Substitutions in a minibinder against a DUF4174 domain-containing protein

The target is a DUF4174 domain-containing protein from Gammaproteobacteria.

Target sequence: MKYLKYLFLLVFSVFSNASESIPLNDLSSLRWENRLIILNKPTDTEHALSLMKNSSEGINDRHIVWFILKESEALTNYSGRLSESFMSNVRQQYQLKNNTVTLIGKDGGIKSQGSTIDVKALFSIIDAMYMRQREVQLKN

Starting binder sequence: SSDEIDKKFFKSESEKREFMKRLAKQLFEFLKDNGKIGGKPEDFYKYFQKNPDILKEVENIIERKMLEKIEGSGKDKEDVMQEMLDEIKKVLSR

A model of the two together, with the target as the first chain:
């Protein structure tokens, strides 16, 4: 019975989204909507950006939002705005070190972390997940 | 107890809220898309008020899947969510 109360309250909250102009302050509003690739202070930003752009079809198909967090600005495929505190909130939340690539699942859990940008390896980790396999089935 | 299960499954109230919000959103859309309810949040609430046996089955599935994760499945919560959705949608389809 206790989940009933949560379910009802949370359904009401779904209809209270003022989506049009709220800048993204942290990753919480993307939870359960998107998987995330966070590239924190990569040593070669142009290479990182090229890899993300060249993989856009596979990125979009897997519901991935990526962020390249530079020193003072972020590059992203997120269509909205980012708040002034976004980068610091993300770095603090995940204790990100410089030159790291972090894959975060729809559940907010770290699925992979390292220093090498290997998009095919990241896709393989995602594709092994049951939720991803169900996403592919439902498209067919 | 179910409160004890929540404490073991979720690291925080924020995580619990996000998880249950996603679950609730998916169930609402499923019921709406299958013609079981209208498109207002009140319809979701009324559906389960009118169908207490279905609500109990849904709550049992949620609790059982959380217990399976706690007791050693090793599954990511992303996968637990999808397993819950698959089983609950079967119940809601009847």
């Amino acid at each position: 019975m206790k989940y009933l109360k949560y379910l009802f309250l949370l359904v009401f909250s779904v209809f209270s989204n003022a989506s049009e102009s709220i800048p993204l302050n942290d990753l919480s509003s993307l939870r359960w909507e998107n998987r995330l690739i966070i590239l924190n202070k990569p040593t070669d930003t142009e290479h990182a950006l090229s890899l993300m752009k060249n993989s856009s079809e596979g990125i979009n198909d897997r519901h991935i939002v990526w962020f390249i967090l530079k020193e003072s600005e972020a590059l992203t495929n997120y269509s909205g705005r980012l708040s002034e505190s976004f980068m610091s909130n993300v770095r603090q939340q995940y204790q990100l070190k410089n030159n790291t690539v972090t894959l975060i699942g729809k559940d907010g859990g770290i699925k992979s972390q390292g220093s090498t940008i290997d998009v095919k390896a990241l896709f393989s980790i995602i594709d092994a997940m049951y939720m991803r396999q169900r996403e592919v089935q439902l498209k067919n | 107890s179910s409160d004890e299960i929540d404490k073991k499954f979720f690291k925080s109230e924020s995580e619990k809220r996000e998880f249950m919000k996603r679950l609730a959103k998916q169930l609402f859309e499923f019921l709406k898309d299958n013609g079981k309810i209208g498109g207002k949040p009140e319809d979701f609430y009324k559906y389960f008020q009118k169908n207490p046996d279905i609500l109990k089955e849904v709550e049992n599935i949620i609790e059982r899947k959380m217990l399976e994760k706690i007791e050693g499945s090793g599954k990511d919560k992303e996968d637990v969510m999808q397993e819950m959705l698959d089983e609950i949608k079967k119940v809601l389809s009847r």

All structures and outcomes here are computed predictions, not laboratory measurements.

The first design changes binder tyrosine 45 to glutamate and leucine 55 to alanine, and is computed to bind far more tightly. Glu45 rests against target Phe8 as the tyrosine did, while Ala55 gives up most of the contact with target Leu4. Binder Leu23 and Ala24 gain contacts with target Leu7 and Val11, so less bulk may let the helices settle better. Both substitutions are kept.

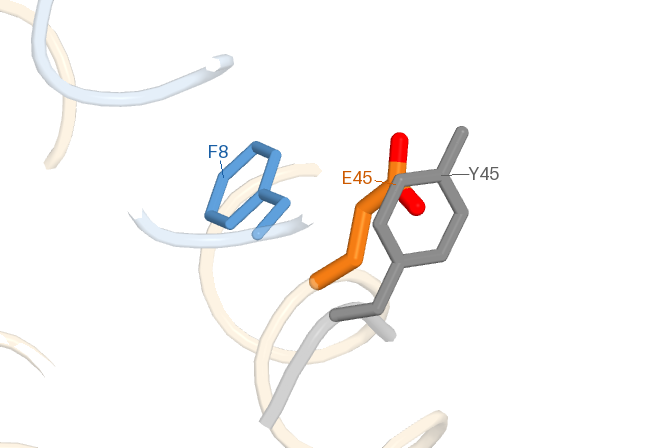
Tyrosine 45 to glutamate beside target Phe8, with the old side chain gray, the new one orange and the target blue. Only one of the repeated predictions is pictured each time, with dashes for its possible hydrogen bonds; the text follows the consensus of the predictions, so the two can differ.

Changing glutamate 29 to leucine and methionine 66 to leucine gives what looks, in the model, like a better binder. Glu29 has no consistent partner, whereas Leu29 reaches target Phe15, and Leu66 retains the methionine's contact with target Tyr3. The added hydrophobic contact is a plausible cause, though its effect is not isolated. Both carry forward.

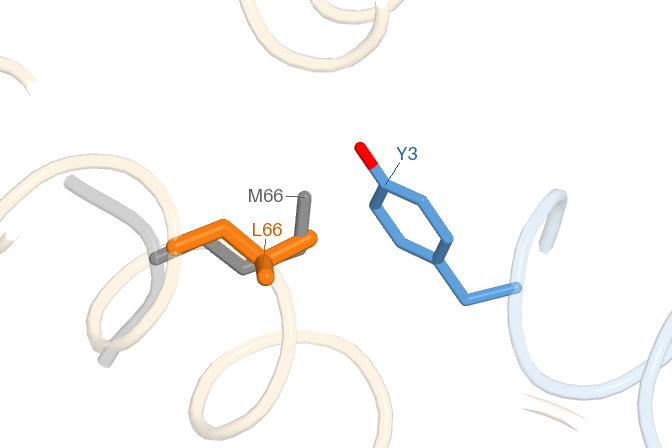
Methionine 66 to leucine beside target Tyr3.

Relative to the best design so far, glutamate 45 to tryptophan with methionine 81 to tyrosine makes a far poorer predicted binder. Beforehand, Glu45 lies against target Phe8, and Met81 against target Trp32 and Met131. The larger rings may not fit, but the variant cannot be placed reliably on the target, so this remains a guess.

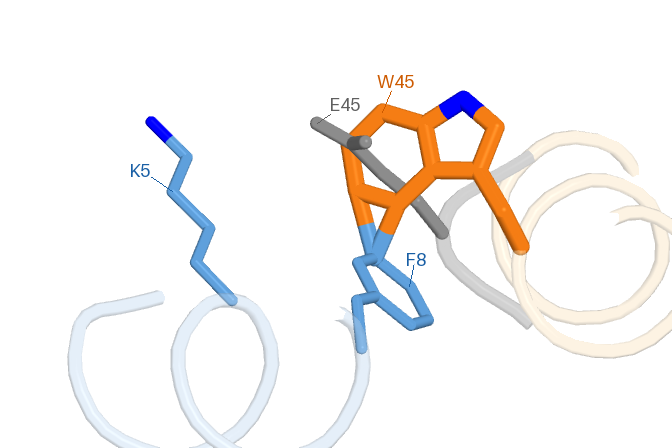
Glutamate 45 to tryptophan, with target Lys5 and Phe8.

With aspartate 6 to tyrosine, lysine 25 to methionine and glutamate 59 to leucine, predicted binding weakens. Met25 touches more of the target's hydrophobic helix, but position 6 loses its salt bridge to target Lys2 and its hydrogen bond to target Tyr3. Leu59 also cannot reproduce the glutamate's hydrogen bonds to the target backbone at Lys2, Tyr3 and Leu4. The extra packing apparently fails to repay these polar losses.

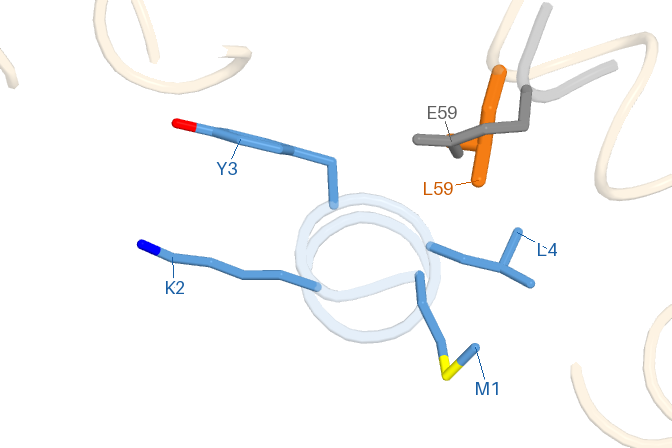
Glutamate 59 to leucine beside target Met1 through Leu4.

For glutamate 59 to methionine with lysine 77 to asparagine, affinity is estimated to be lower than that of the best design so far. Met59 nestles against target Met1, Tyr3 and Leu4 without the backbone hydrogen bonds. A carboxylate suits the exposed amides at the start of a helix, which may explain the drop, although position 77 also loses its backbone hydrogen bond to target Asp107.

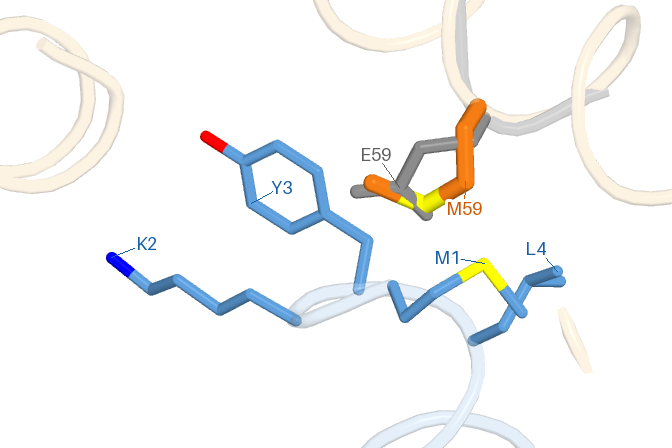
Glutamate 59 to methionine beside target Met1 through Leu4.

With serine 2 to glutamine and aspartate 86 to tyrosine, the binder's modelled hold loosens greatly. Gln2 touches target Lys2 and Tyr3 but lacks the serine's hydrogen bonds to Lys2. In the binder's last helix, Asp86 hydrogen-bonds to target Tyr130 and pairs with target Arg134, whereas Tyr86 finds no stable partner. Either loss could be responsible.

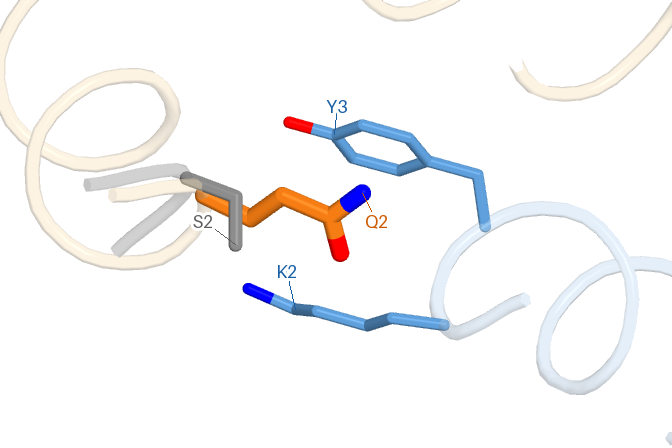
Serine 2 to glutamine near target Lys2 and Tyr3, with the old binder superimposed on the new pose.

Glutamate 18 to leucine, made alone, is computed to tighten binding. The glutamate, in the second helix, only grazes target Arg31 and Trp32, while the leucine settles against Arg31. Arginine has an aliphatic stem as well as a charge, and packing there seems more useful than a nearby acid that forms no salt bridge. Leu18 is kept.

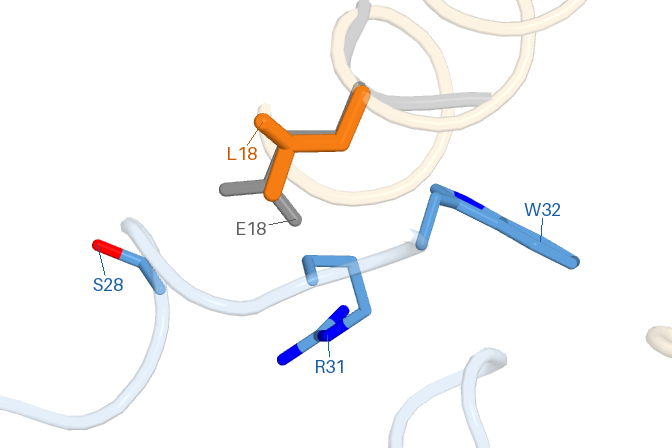
Glutamate 18 to leucine, with target Ser28, Arg31 and Trp32.

The design with aspartate 6 to glutamate and glutamine 82 to methionine looks, by prediction, like a much worse binder than the best so far. Glu6 preserves the interactions with target Lys2 and Tyr3, and Met82 meets target Tyr130, Met131 and Arg134 as the glutamine does. Binder Ser2 loses a backbone hydrogen bond and Asp79 some packing, but the contacts do not readily explain so large a drop.

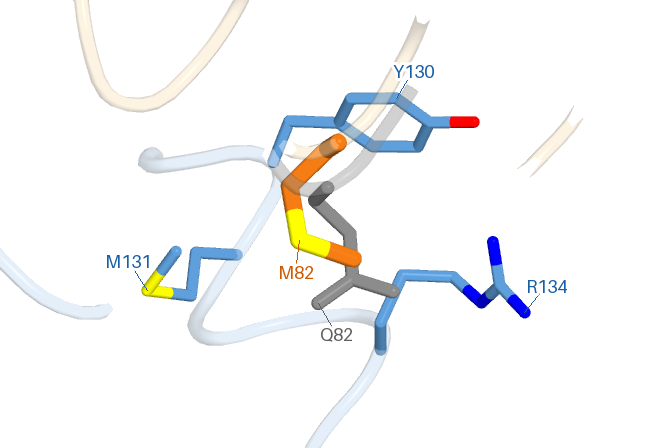
Glutamine 82 to methionine among target Tyr130, Met131 and Arg134.

Serine 2 to threonine with isoleucine 62 to valine makes a binder predicted to be about equivalent to the best so far. Thr2 keeps the backbone hydrogen bond to target Lys2, and Val62 still reaches target Tyr3. These conservative substitutions seem tolerated, but neither is adopted.

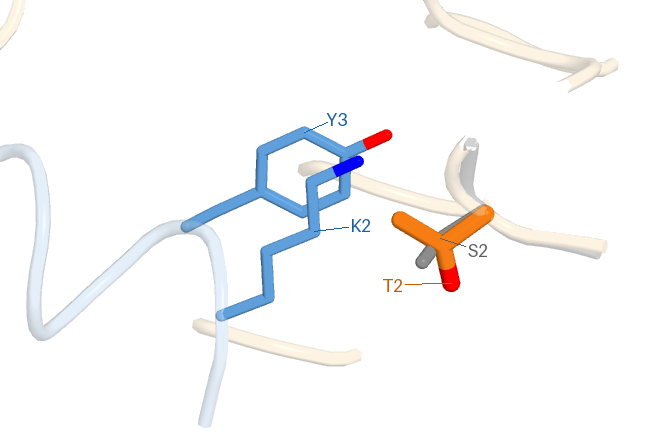
Serine 2 to threonine beside target Lys2 and Tyr3.

With proline 41 to tyrosine and aspartate 79 to tyrosine, predicted binding holds steady. Tyr41 adds target Phe15 to the proline's contact with Phe12, while Tyr79 stays against target Tyr130 but gives up hydrogen bonds to the backbone of Tyr130 and Met131. A gain may offset a loss, or neither may matter much. The pair is not kept.

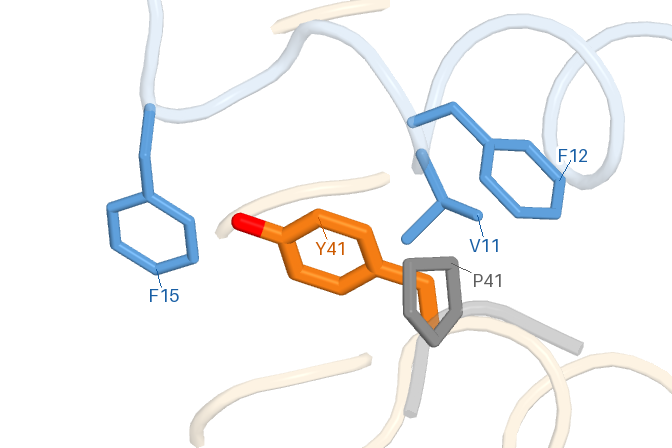
Proline 41 to tyrosine, with target Val11, Phe12 and Phe15.

For glutamate 59 to alanine alone, estimated affinity is far lower than that of the best design so far. Alanine retains only a contact with target Tyr3, and the hydrogen bonds to the target backbone disappear. The pose shifts, with binder Ser2, Asp3 and Asp6 moving from target Lys2 to Lys5. This suggests that Glu59 fixes the register of the target helix.

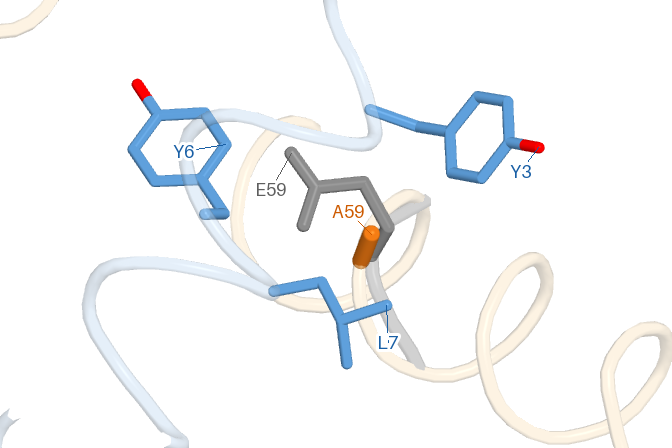
Glutamate 59 to alanine with target Tyr3, Tyr6 and Leu7, the old binder superimposed on the new pose.

With arginine 17 to glutamine, isoleucine 62 to tryptophan and aspartate 76 to asparagine, the predicted grip loosens sharply. Position 17 remains peripheral, and Trp62 extends from target Tyr3 to Leu4 and Leu7. Neutral Asn76, in a binder loop, loses the salt bridge to target Lys111. That lost charge pair or the tryptophan's bulk could account for the result.

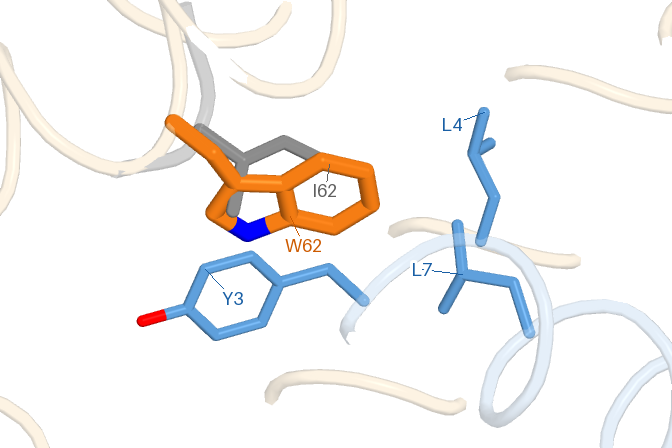
Isoleucine 62 to tryptophan beside target Tyr3, Leu4 and Leu7.

Arginine 17 to glutamate, arginine 22 to tyrosine and aspartate 76 to glutamate together give tighter computed binding. Tyr22 stays against target Trp32 and, although it loses a hydrogen bond to that residue's backbone, removes a positive charge near target Lys106. Glu76 keeps the salt bridge to target Lys111 despite approaching Asp107, and binder Glu78 switches from target Arg35 to Lys111. Glu17 hardly meets the target. Better charge matching may explain the gain, and all three carry forward.

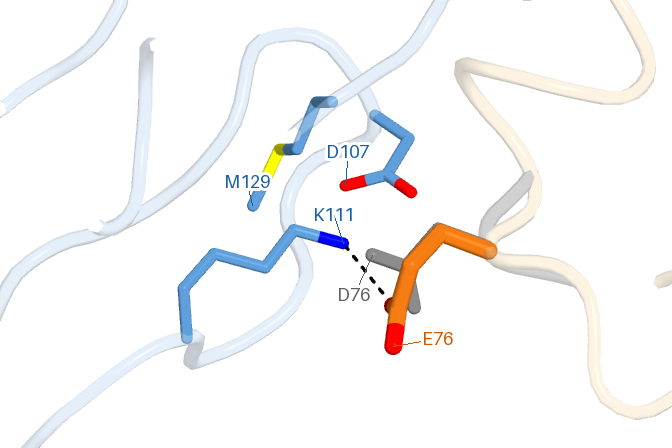
Aspartate 76 to glutamate, with target Asp107, Lys111 and Met129.

Against the best design so far, methionine 20 to arginine, leucine 23 to alanine and glutamate 76 to arginine give what looks like a far worse binder in the model. Arg20 loses target Tyr3 and brings charge against Tyr6 and Leu7, while Ala23 scarcely reaches that leucine. Arg76 forfeits the salt bridge to target Lys111. Hydrophobic packing and charge pairing probably both suffer.

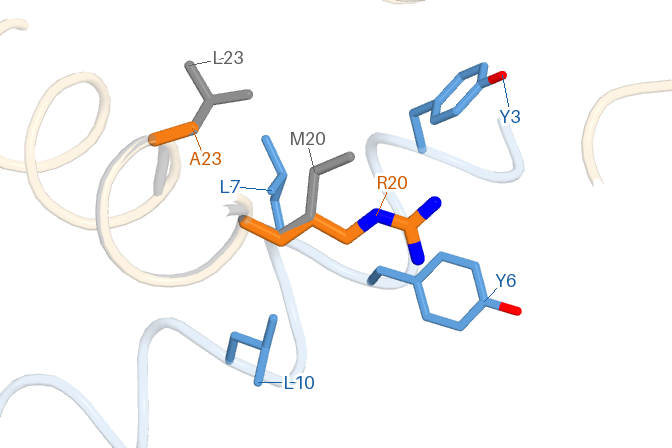
Methionine 20 to arginine and leucine 23 to alanine, with target Tyr3, Tyr6, Leu7 and Leu10.

Lysine 21 to valine with aspartate 86 to tryptophan makes a much poorer predicted binder than the best so far. Lys21 hydrogen-bonds to target Asn17 and the backbone of Ser13, whereas the short valine simply touches target Leu10. Trp86 leans on target Arg134 without the salt bridge or the hydrogen bond to Tyr130. Both sites trade polar bonds for packing, which likely explains the loss.

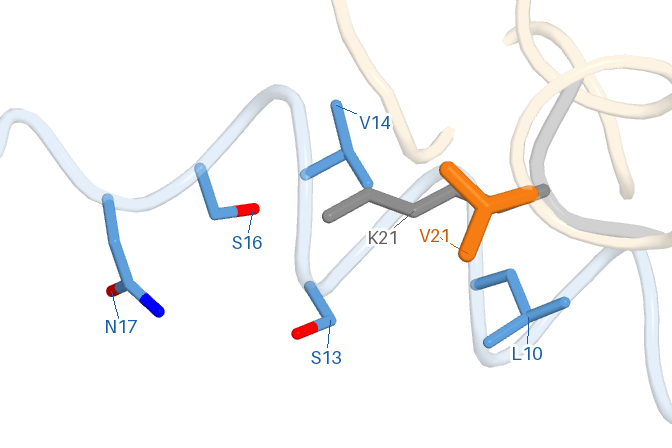
Lysine 21 to valine, with target Leu10, Ser13, Val14 and Asn17.

With glutamate 17 to arginine and methionine 20 to phenylalanine, modelled binding stays about level. Phe20 covers target Tyr3, Tyr6 and Leu7 just as methionine does, and position 17 only brushes target Tyr6 and Leu10 with either charge. This hints that Glu17 contributes little to the earlier gain. Neither substitution is kept.

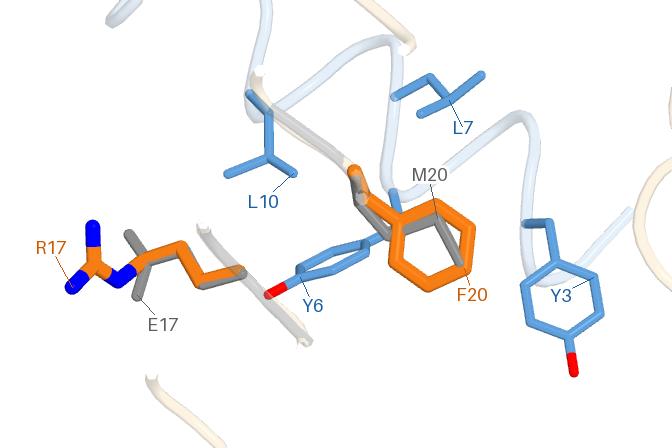
Methionine 20 to phenylalanine and glutamate 17 to arginine, with target Tyr3, Tyr6, Leu7 and Leu10.

For proline 41 to phenylalanine with aspartate 79 to arginine, estimated affinity is close to that of the best design so far. Phe41 spreads from target Phe12 onto Val11 and Phe15, while Arg79 loses the hydrogen bonds to the backbone of target Tyr130 and Met131. Again the effects may cancel, and the pair is not adopted.

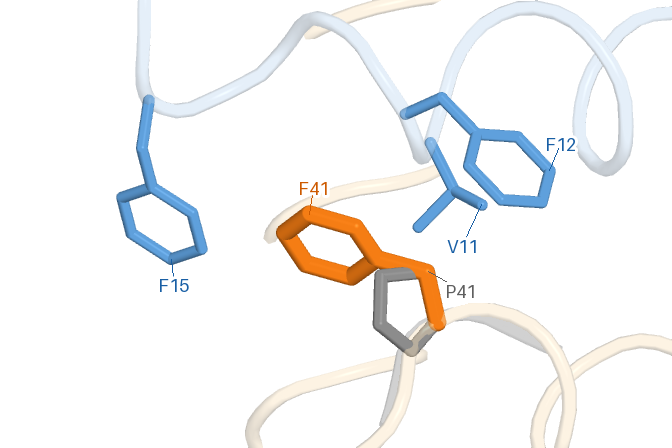
Proline 41 to phenylalanine beside target Val11, Phe12 and Phe15.

The best design overall is the thirteenth, predicted to bind far better than the start. It carries Glu17, Leu18, Tyr22, Leu29, Glu45, Ala55, Leu66 and Glu76.

Final binder sequence: SSDEIDKKFFKSESEKELFMKYLAKQLFLFLKDNGKIGGKPEDFEKYFQKNPDIAKEVENIIERKLLEKIEGSGKEKEDVMQEMLDEIKKVLSR

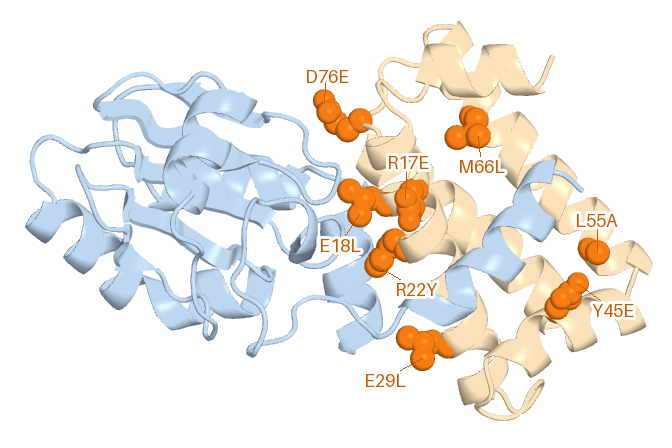
The final complex, with the target pale blue, the binder pale orange and side chains that differ from the start as orange spheres.

The predictions favor a binder that cradles the target's N-terminal helix in hydrophobic side chains and secures its ends with polar ones. Binder Met20, Leu23, Phe28, Leu29, Phe44, Phe48, Ile62 and Leu66 line that cradle, with phenylalanine apparently acceptable at 20 and valine at 62. The clearest requirement is Glu59, hydrogen-bonded to the start of the target helix. Binder Ser2 and Asp6 at that end and Lys21 at the other also appear useful, though they are only varied in combination.

On the rest of the target, the predictions favor leucine at binder position 18 against target Arg31 and, less certainly, an uncharged ring at 22 against target Trp32 and acids at 76 and 86 facing target Lys111 and Arg134. Binder positions 17, 41 and 79 look permissive in the combinations tried. Designs generally fare worse when they trade the polar anchors for hydrophobic bulk, put charge at 20 while trimming 23, or place large rings at 45 and 81 together.